The binder covers a patch of a DUF4365 domain-containing protein from Micromonosporaceae, made up of one helix and the loop after it, a second exposed loop, and nearby strands. The binder is a 74-residue minibinder that meets this surface mainly with its second and third helices.

Target: MAETWQKEQISRAFVHANVASAQEGMTIGDWDVDKDGVDVTIRKGGLMVDIQLKCTQALPRVGDHHTFDLDIPTYNKLRVVERCAPGYLVVIVVPPDIDKWLSHELEHTVMRCVGFYGCIQGSPEVSNQATISIKMPITNRFDRDALAMMMEHSRHKTLGLPWGLMA

Starting binder: DELMELIKDYFLNNVNTVEDYEEQFIDLVYDIPLEYLEKTGDKSLNSEDLLKFLKKMRKTSRIIHKIIKEREAQ

Structure prediction before any mutation:
Amino acid sequence: MAETWQKEQISRAFVHANVASAQEGMTIGDWDVDKDGVDVTIRKGGLMVDIQLKCTQALPRVGDHHTFDLDIPTYNKLRVVERCAPGYLVVIVVPPDIDKWLSHELEHTVMRCVGFYGCIQGSPEVSNQATISIKMPITNRFDRDALAMMMEHSRHKTLGLPWGLMA
Amino acid sequence: DELMELIKDYFLNNVNTVEDYEEQFIDLVYDIPLEYLEKTGDKSLNSEDLLKFLKKMRKTSRIIHKIIKEREAQ
Repeated sequence: MAETWQKEQISRAFVHANVASAQEGMTIGDWDVDKDGVDVTIRKGGLMVDIQLKCTQALPRVGDHHTFDLDIPTYNKLRVVERCAPGYLVVIVVPPDIDKWLSHELEHTVMRCVGFYGCIQGSPEVSNQATISIKMPITNRFDRDALAMMMEHSRHKTLGLPWGLMA
Repeated sequence: DELMELIKDYFLNNVNTVEDYEEQFIDLVYDIPLEYLEKTGDKSLNSEDLLKFLKKMRKTSRIIHKIIKEREAQ
């Protein structure tokens, strides 16, 4: 059984790998943003994206969505539209067996992680006591394309332009 | 705010397309969060002062963008 701190480390490594491989010159900031419901801030120059990073060993699927139970304090921080940067939930799924997380082969290393994302910016206040179930489309894979989309969201926000389904 | 009016006057007098506006405005604001953190020693991107300033910039940008877009459509 993997410890919480191990899951935190592998999920951050997965994010770093995606950021490092982005052709657009992205970096991970070392700023302290954890008080605002974020674990990682990713930069592309002056454009920023805030990520609340979660790691799980099992992510249920219902139809064409994955569901993740997010704590209410984090939900309330991430749904706020008035932020310096857009906020995203990113959930990284790792195998139940920690020995399967990395496969060190002769000429490469396989990291057995997949990520999904959701944006809850503008979502309503809820009466839930502890958690709320967040739906993330199964097509919302966290990868380099997702990072580019998130930076476009940040660009629209900087320009004062509407984004996505909020229009 | 006098700064926001200067920014608006500059762009409306010097930029004719939405594409050029977006590129130049992003270049203008590129370093603001970094400069804020460097000058203040603040390690939080969600500072109230920074957010207040960025909100003014976004509101100003929305106004400029709308005007240039309307001119371009004519």

All structures and changes in binding here come from computation, not experiment. Each variant is built on the baseline, the best design so far, and every swap is in the binder.

The first variant swaps L to D at position 37, in helix 2, where the leucine rests against target W31. Following this swap, the complex is predicted to be far less stable. No reliable binding pose emerges, perhaps because a short, charged side chain is a poor partner for the tryptophan ring. The starting design remains the baseline.

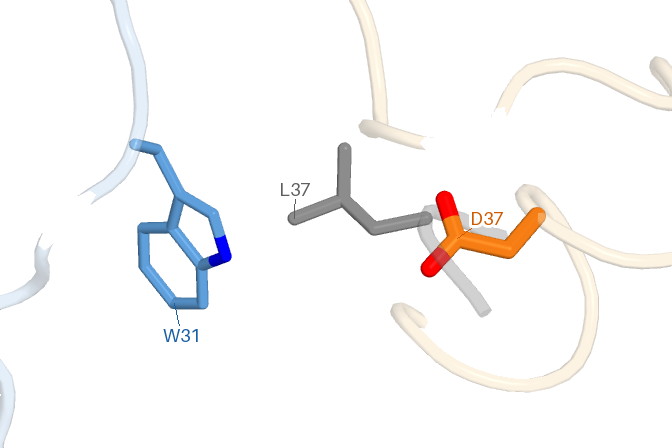
L to D at position 37 near target W31, laid onto the earlier pose, with the old side chain gray, the new one orange and the target blue. The close-ups each come from a single predicted structure, whose polar contacts are dashed; the description keeps to bonds found in a majority of the models.

Consider P to R at position 33, L to F at position 45 and L to M at position 51. P33 in helix 2 grazes target M48, L45 in the loop lies on target W31 and M48, and L51 in helix 3 covers target E82, R83 and C84. Predicted affinity is raised, and all three swaps enter the baseline. R33 packs against target C84 and hydrogen-bonds to its backbone, F45 keeps target M48, and M51 keeps target E82 and R83. Binder N46 also bonds to that backbone, while binder R58 lets go of it, and binder Y30 reaches target R43 and M48. The new contacts may explain the gain, but no single swap can take the credit.

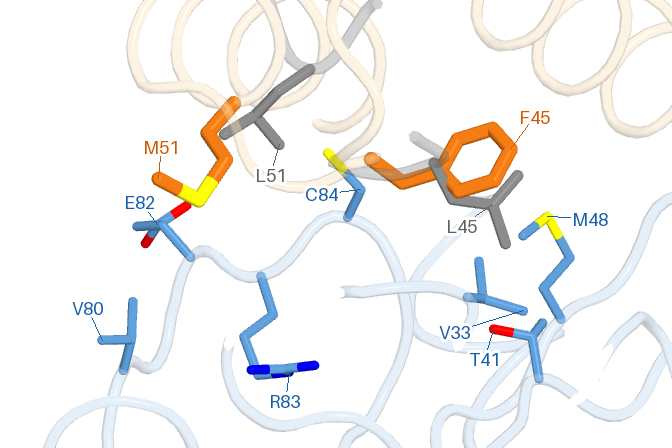
L to M at position 51 and L to F at position 45, with target M48, E82, R83 and C84.

The next variant has Y to H at position 30, S to R at position 44 and K to H at position 55. Y30 hydrogen-bonds to target R43 and packs against R43, G46 and M48. S44 brushes target D34, and K55 leans on target E82. The trio likely leaves complex formation about the same, and the baseline stays. H30 retains only target G46, but R44 forms salt bridges with target D32 and D39, and H55 hydrogen-bonds to target E82. Gains and losses may cancel.

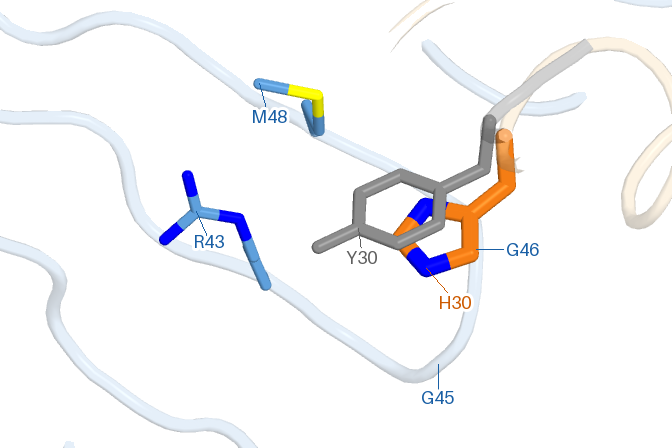
Y to H at position 30, with target R43, G45, G46 and M48.

Another combines E to K at position 22, F to M at position 25 and R to D at position 58. E22 and F25 both touch target L159, and E22 pairs with target R155. R58 pairs with target E82 and lies against K157 and G160. With these swaps, the modelled complex seems far more loosely bound, and they are dropped. There is no dependable pose. Both charge reversals would turn a salt bridge into a repulsion, a plausible cause, though the three effects cannot be separated.

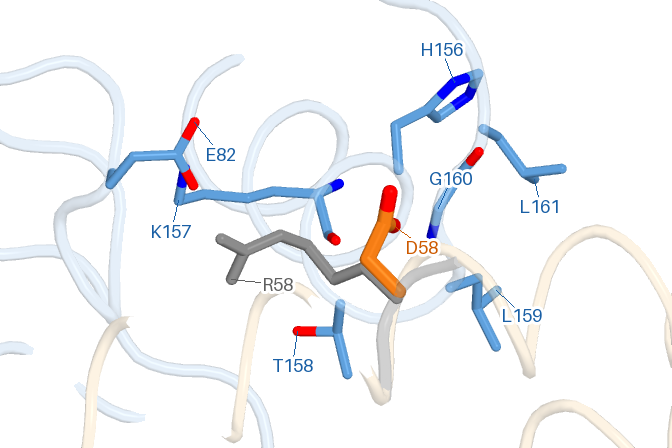
R to D at position 58, laid onto the earlier pose, with target E82 and K157 through L161.

Next come R to P at position 33, L to Q at position 54 and R to K at position 62. R33 and L54 both pack against target C84, while R33 and R62 bond to the backbones of target C84 and G160, respectively. Following these swaps, the predicted complex is much less stable, and the baseline holds. Again the pose is uncertain. Proline cannot donate a hydrogen bond and glutamine is more polar than leucine, so the hold on target C84 may suffer, although the starting design docks with P33.

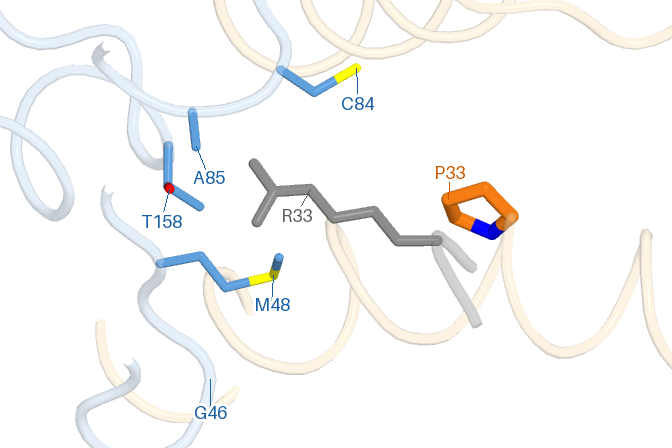
R to P at position 33, laid onto the earlier pose, with target G46, M48 and C84.

Consider V to T at position 29, M to H at position 51 and S to L at position 61. V29 touches target T158, M51 covers target E82 and R83, and S61 hydrogen-bonds to the backbone of target L159. Predicted affinity is sharply lowered, so none is kept. T29 holds its contact and H51 adds hydrogen bonds to target E82 and R83, but L61 makes no lasting contact, and binder L54, K55 and R58 each lose one. Replacing the small hydroxyl side chain at 61 is one possible cause.

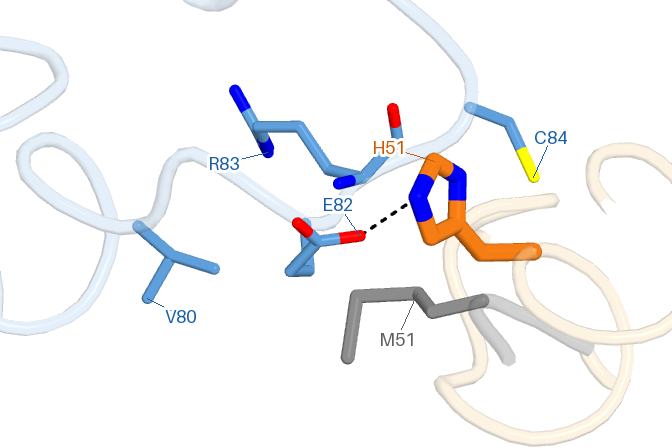
M to H at position 51, with target V80, E82, R83 and C84.

A single swap, L to F at position 54, alters a helix 3 residue resting on target C84. It likely leaves complex formation essentially unaffected, and the baseline keeps leucine. F54 touches the same cysteine, while binder Y30 loses its packing against target R43. The site appears to accept either hydrophobic side chain.

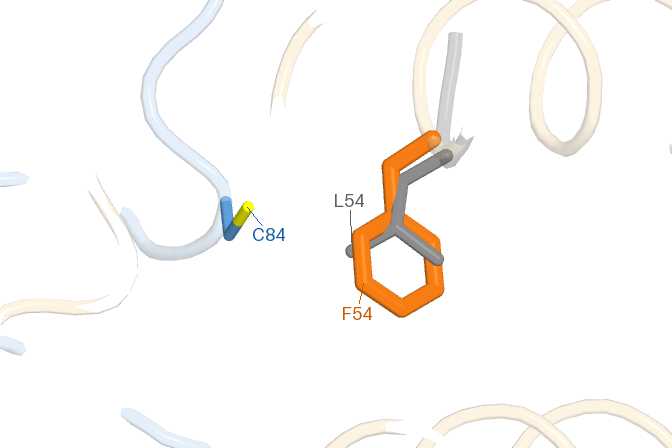
L to F at position 54, with target C84.

F to N at position 25 replaces the helix 2 ring that lies on target L159. With this swap, the modelled complex seems much more loosely bound, and F25 stays. N25 still reaches the leucine, but binder Y30 loses target R43 and M48. A small polar amide probably covers a hydrophobic surface poorly and may let the helix shift.

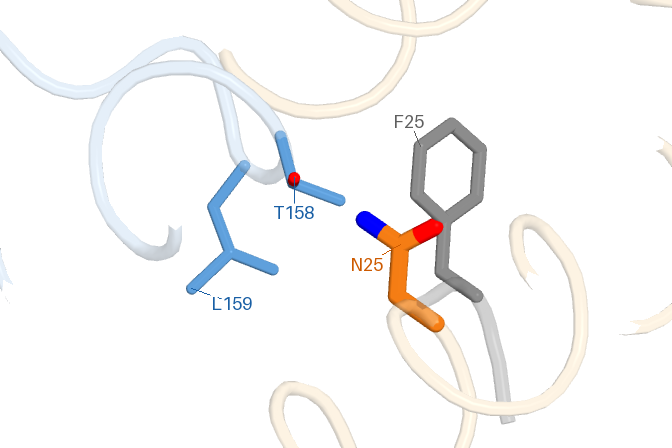
F to N at position 25, with target T158 and L159.

The next variant carries F to M at position 25, I to L at position 26 and Y to Q at position 30. F25 sits on target L159, I26 spans target G46, L47, T158 and L159, and Y30 engages target R43, G46 and M48. Following these swaps, the complex is predicted to be far less stable, and all are discarded. M25 keeps its contact, but L26 loses target G46 and L47, and Q30 touches only target G45 and G46. Thinner packing along helix 2 is a likely explanation.

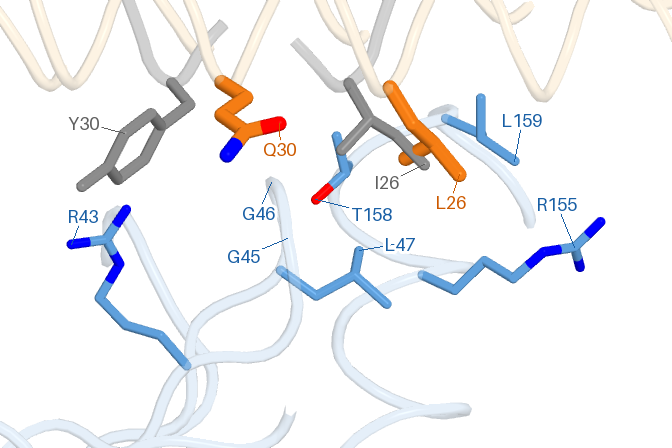
I to L at position 26 and Y to Q at position 30, with target R43, G46, L47, T158 and L159.

Consider M to K at position 51, L to F at position 54 and R to Q at position 58. In helix 3, M51 covers target E82 and R83, L54 meets target C84, and R58 forms a salt bridge with target E82 while sitting near the like-charged K157. Predicted affinity is neither clearly raised nor lowered, and the baseline stands. K51 makes only glancing contact, F54 extends to target K157 and T158, and Q58 hydrogen-bonds to the backbone of target K157. These contacts, and relief from the like charge, may offset the lost salt bridge.

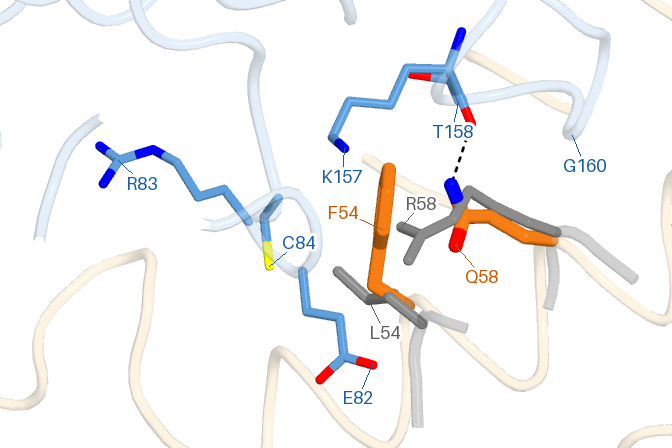
R to Q at position 58 and L to F at position 54, with target E82, C84, K157, T158 and G160.

E to M at position 22 changes the residue that pairs with target R155 and touches target L159. The swap likely strongly disfavors complex formation and is not kept. M22 packs against both residues but cannot form the salt bridge, which suggests that the negative charge matters more than packing here.

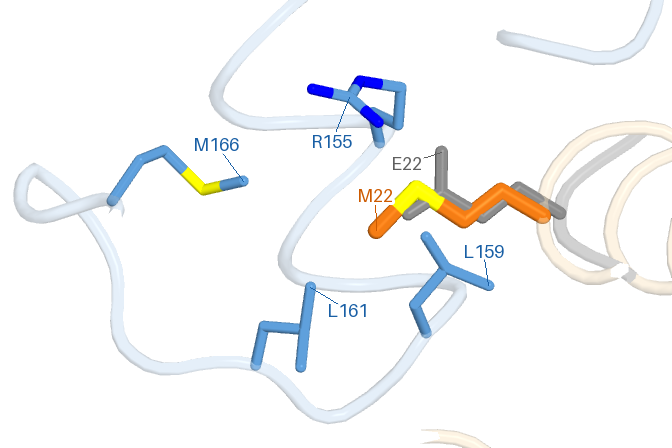
E to M at position 22, with target R155, L159, L161 and M166.

R to L at position 58 acts alone on the residue lying among target E82, K157 and G160. With it, the modelled complex seems far more loosely bound, so R58 remains. L58 packs against target L159 and G160, while binder L50 and L54 lose target C84. Since glutamine is tolerated in the earlier combination, the problem may be the loss of a polar, hydrogen-bonding side chain more than the loss of charge.

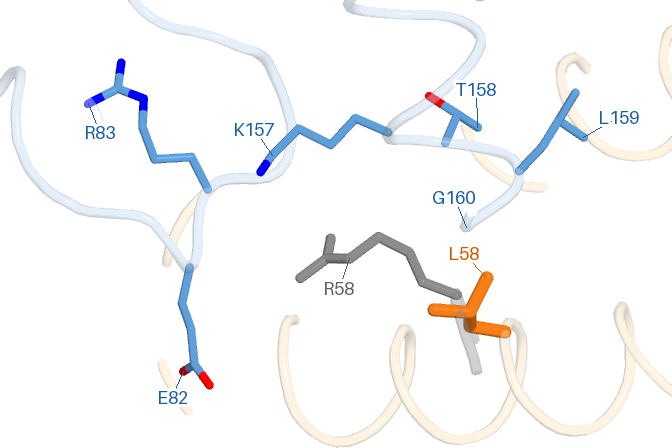
R to L at position 58, with target E82, R83 and K157 through G160.

Y to R at position 21 changes a helix 2 residue that only skims target L159. Following this swap, the predicted complex is much less stable, and the baseline is unchanged. R21 has no persistent target contact, and binder R33 and R58 lose their bonds to target C84 and E82. The tyrosine's slight contact does not explain so large an effect; it may support the binder's own fold.

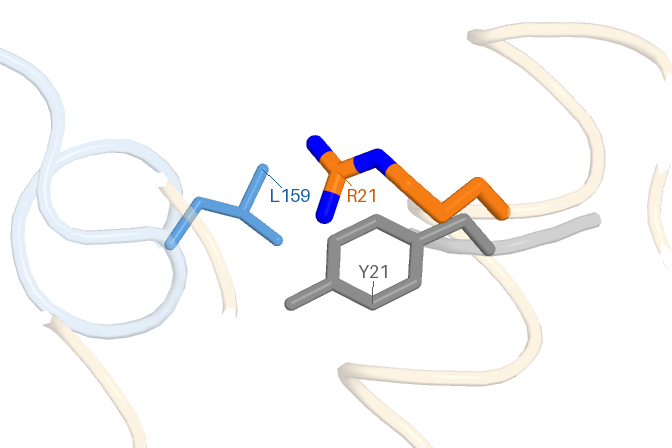
Y to R at position 21, with target L159.

Consider R to H at position 33, S to L at position 61 and H to N at position 65. R33 and S61 bond to the backbones of target C84 and L159, respectively, and H65 rests on target L161. Predicted affinity is greatly lowered, and the swaps are set aside. No trustworthy pose is found. Leucine at 61 again accompanies a large loss, though it is never tested alone.

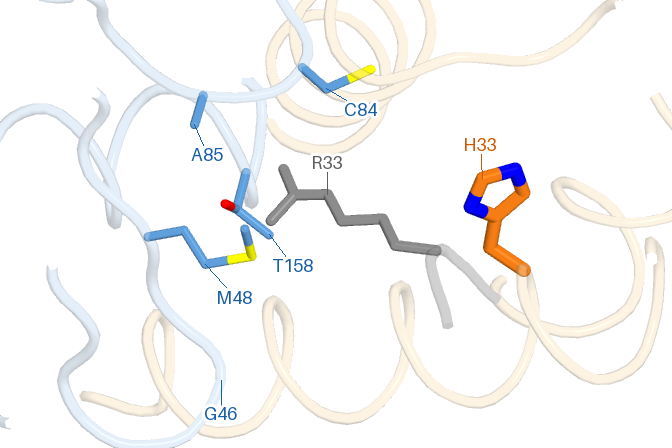
R to H at position 33, laid onto the earlier pose, with target G46, M48 and C84.

L to F at position 50 enlarges a helix 3 residue that touches target C84. The swap likely favors complex formation and joins the baseline. F50 itself has no steady target contact. Instead, binder Y30 gains packing and a hydrogen bond with target W31, and binder L37 reaches target V33, while R33 and R58 lose their bonds to target C84 and E82. The benefit seems indirect, perhaps from repacking within the binder.

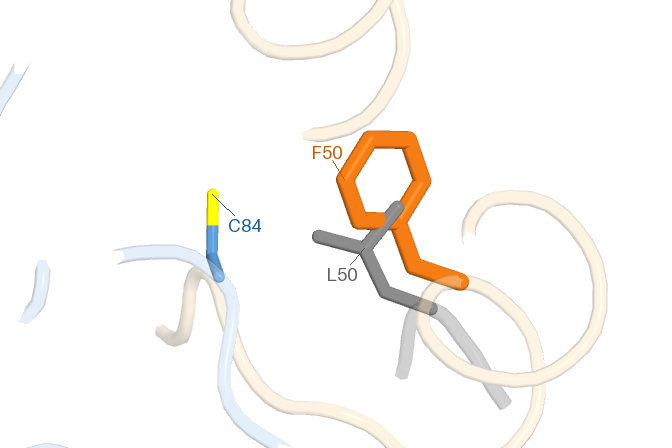
L to F at position 50, with target C84.

This variant is the best overall, predicted to bind far better than the start and with a confidently modelled interface. It carries P to R at position 33, L to F at positions 45 and 50, and L to M at position 51.

Final binder: DELMELIKDYFLNNVNTVEDYEEQFIDLVYDIRLEYLEKTGDKSFNSEDFMKFLKKMRKTSRIIHKIIKEREAQ

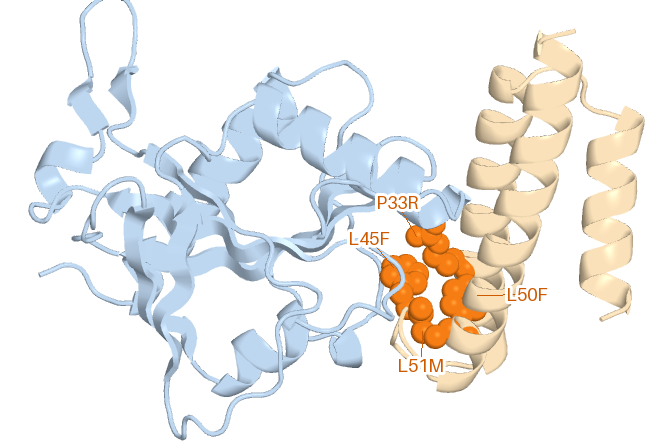
The whole final complex, with the target pale blue, the binder pale orange and side chains that differ from the start as orange spheres.

On helix 2, the predictions favor an acidic residue at 22 facing target R155, and hydrophobic side chains at 25 and 26 over target L159. Tyrosine at 30 reaches target W31, R43 and M48, and leucine at 37 lies by target V33. R33, F45 and M51 are favored as a set around target M48 and C84, while the binder's loop at 43 to 46 hydrogen-bonds to target D34 through D36.

On helix 3, the predictions favor phenylalanine at 50, leucine or phenylalanine at 54, and a long polar side chain at 58. S61 and R62 bond to the backbone of target L159 and G160 and seem worth keeping, though neither is tested alone. The clearest things to avoid are removing the charge at 22, putting leucine at 58, and replacing Y21, F25 or L37 with charged or small polar residues.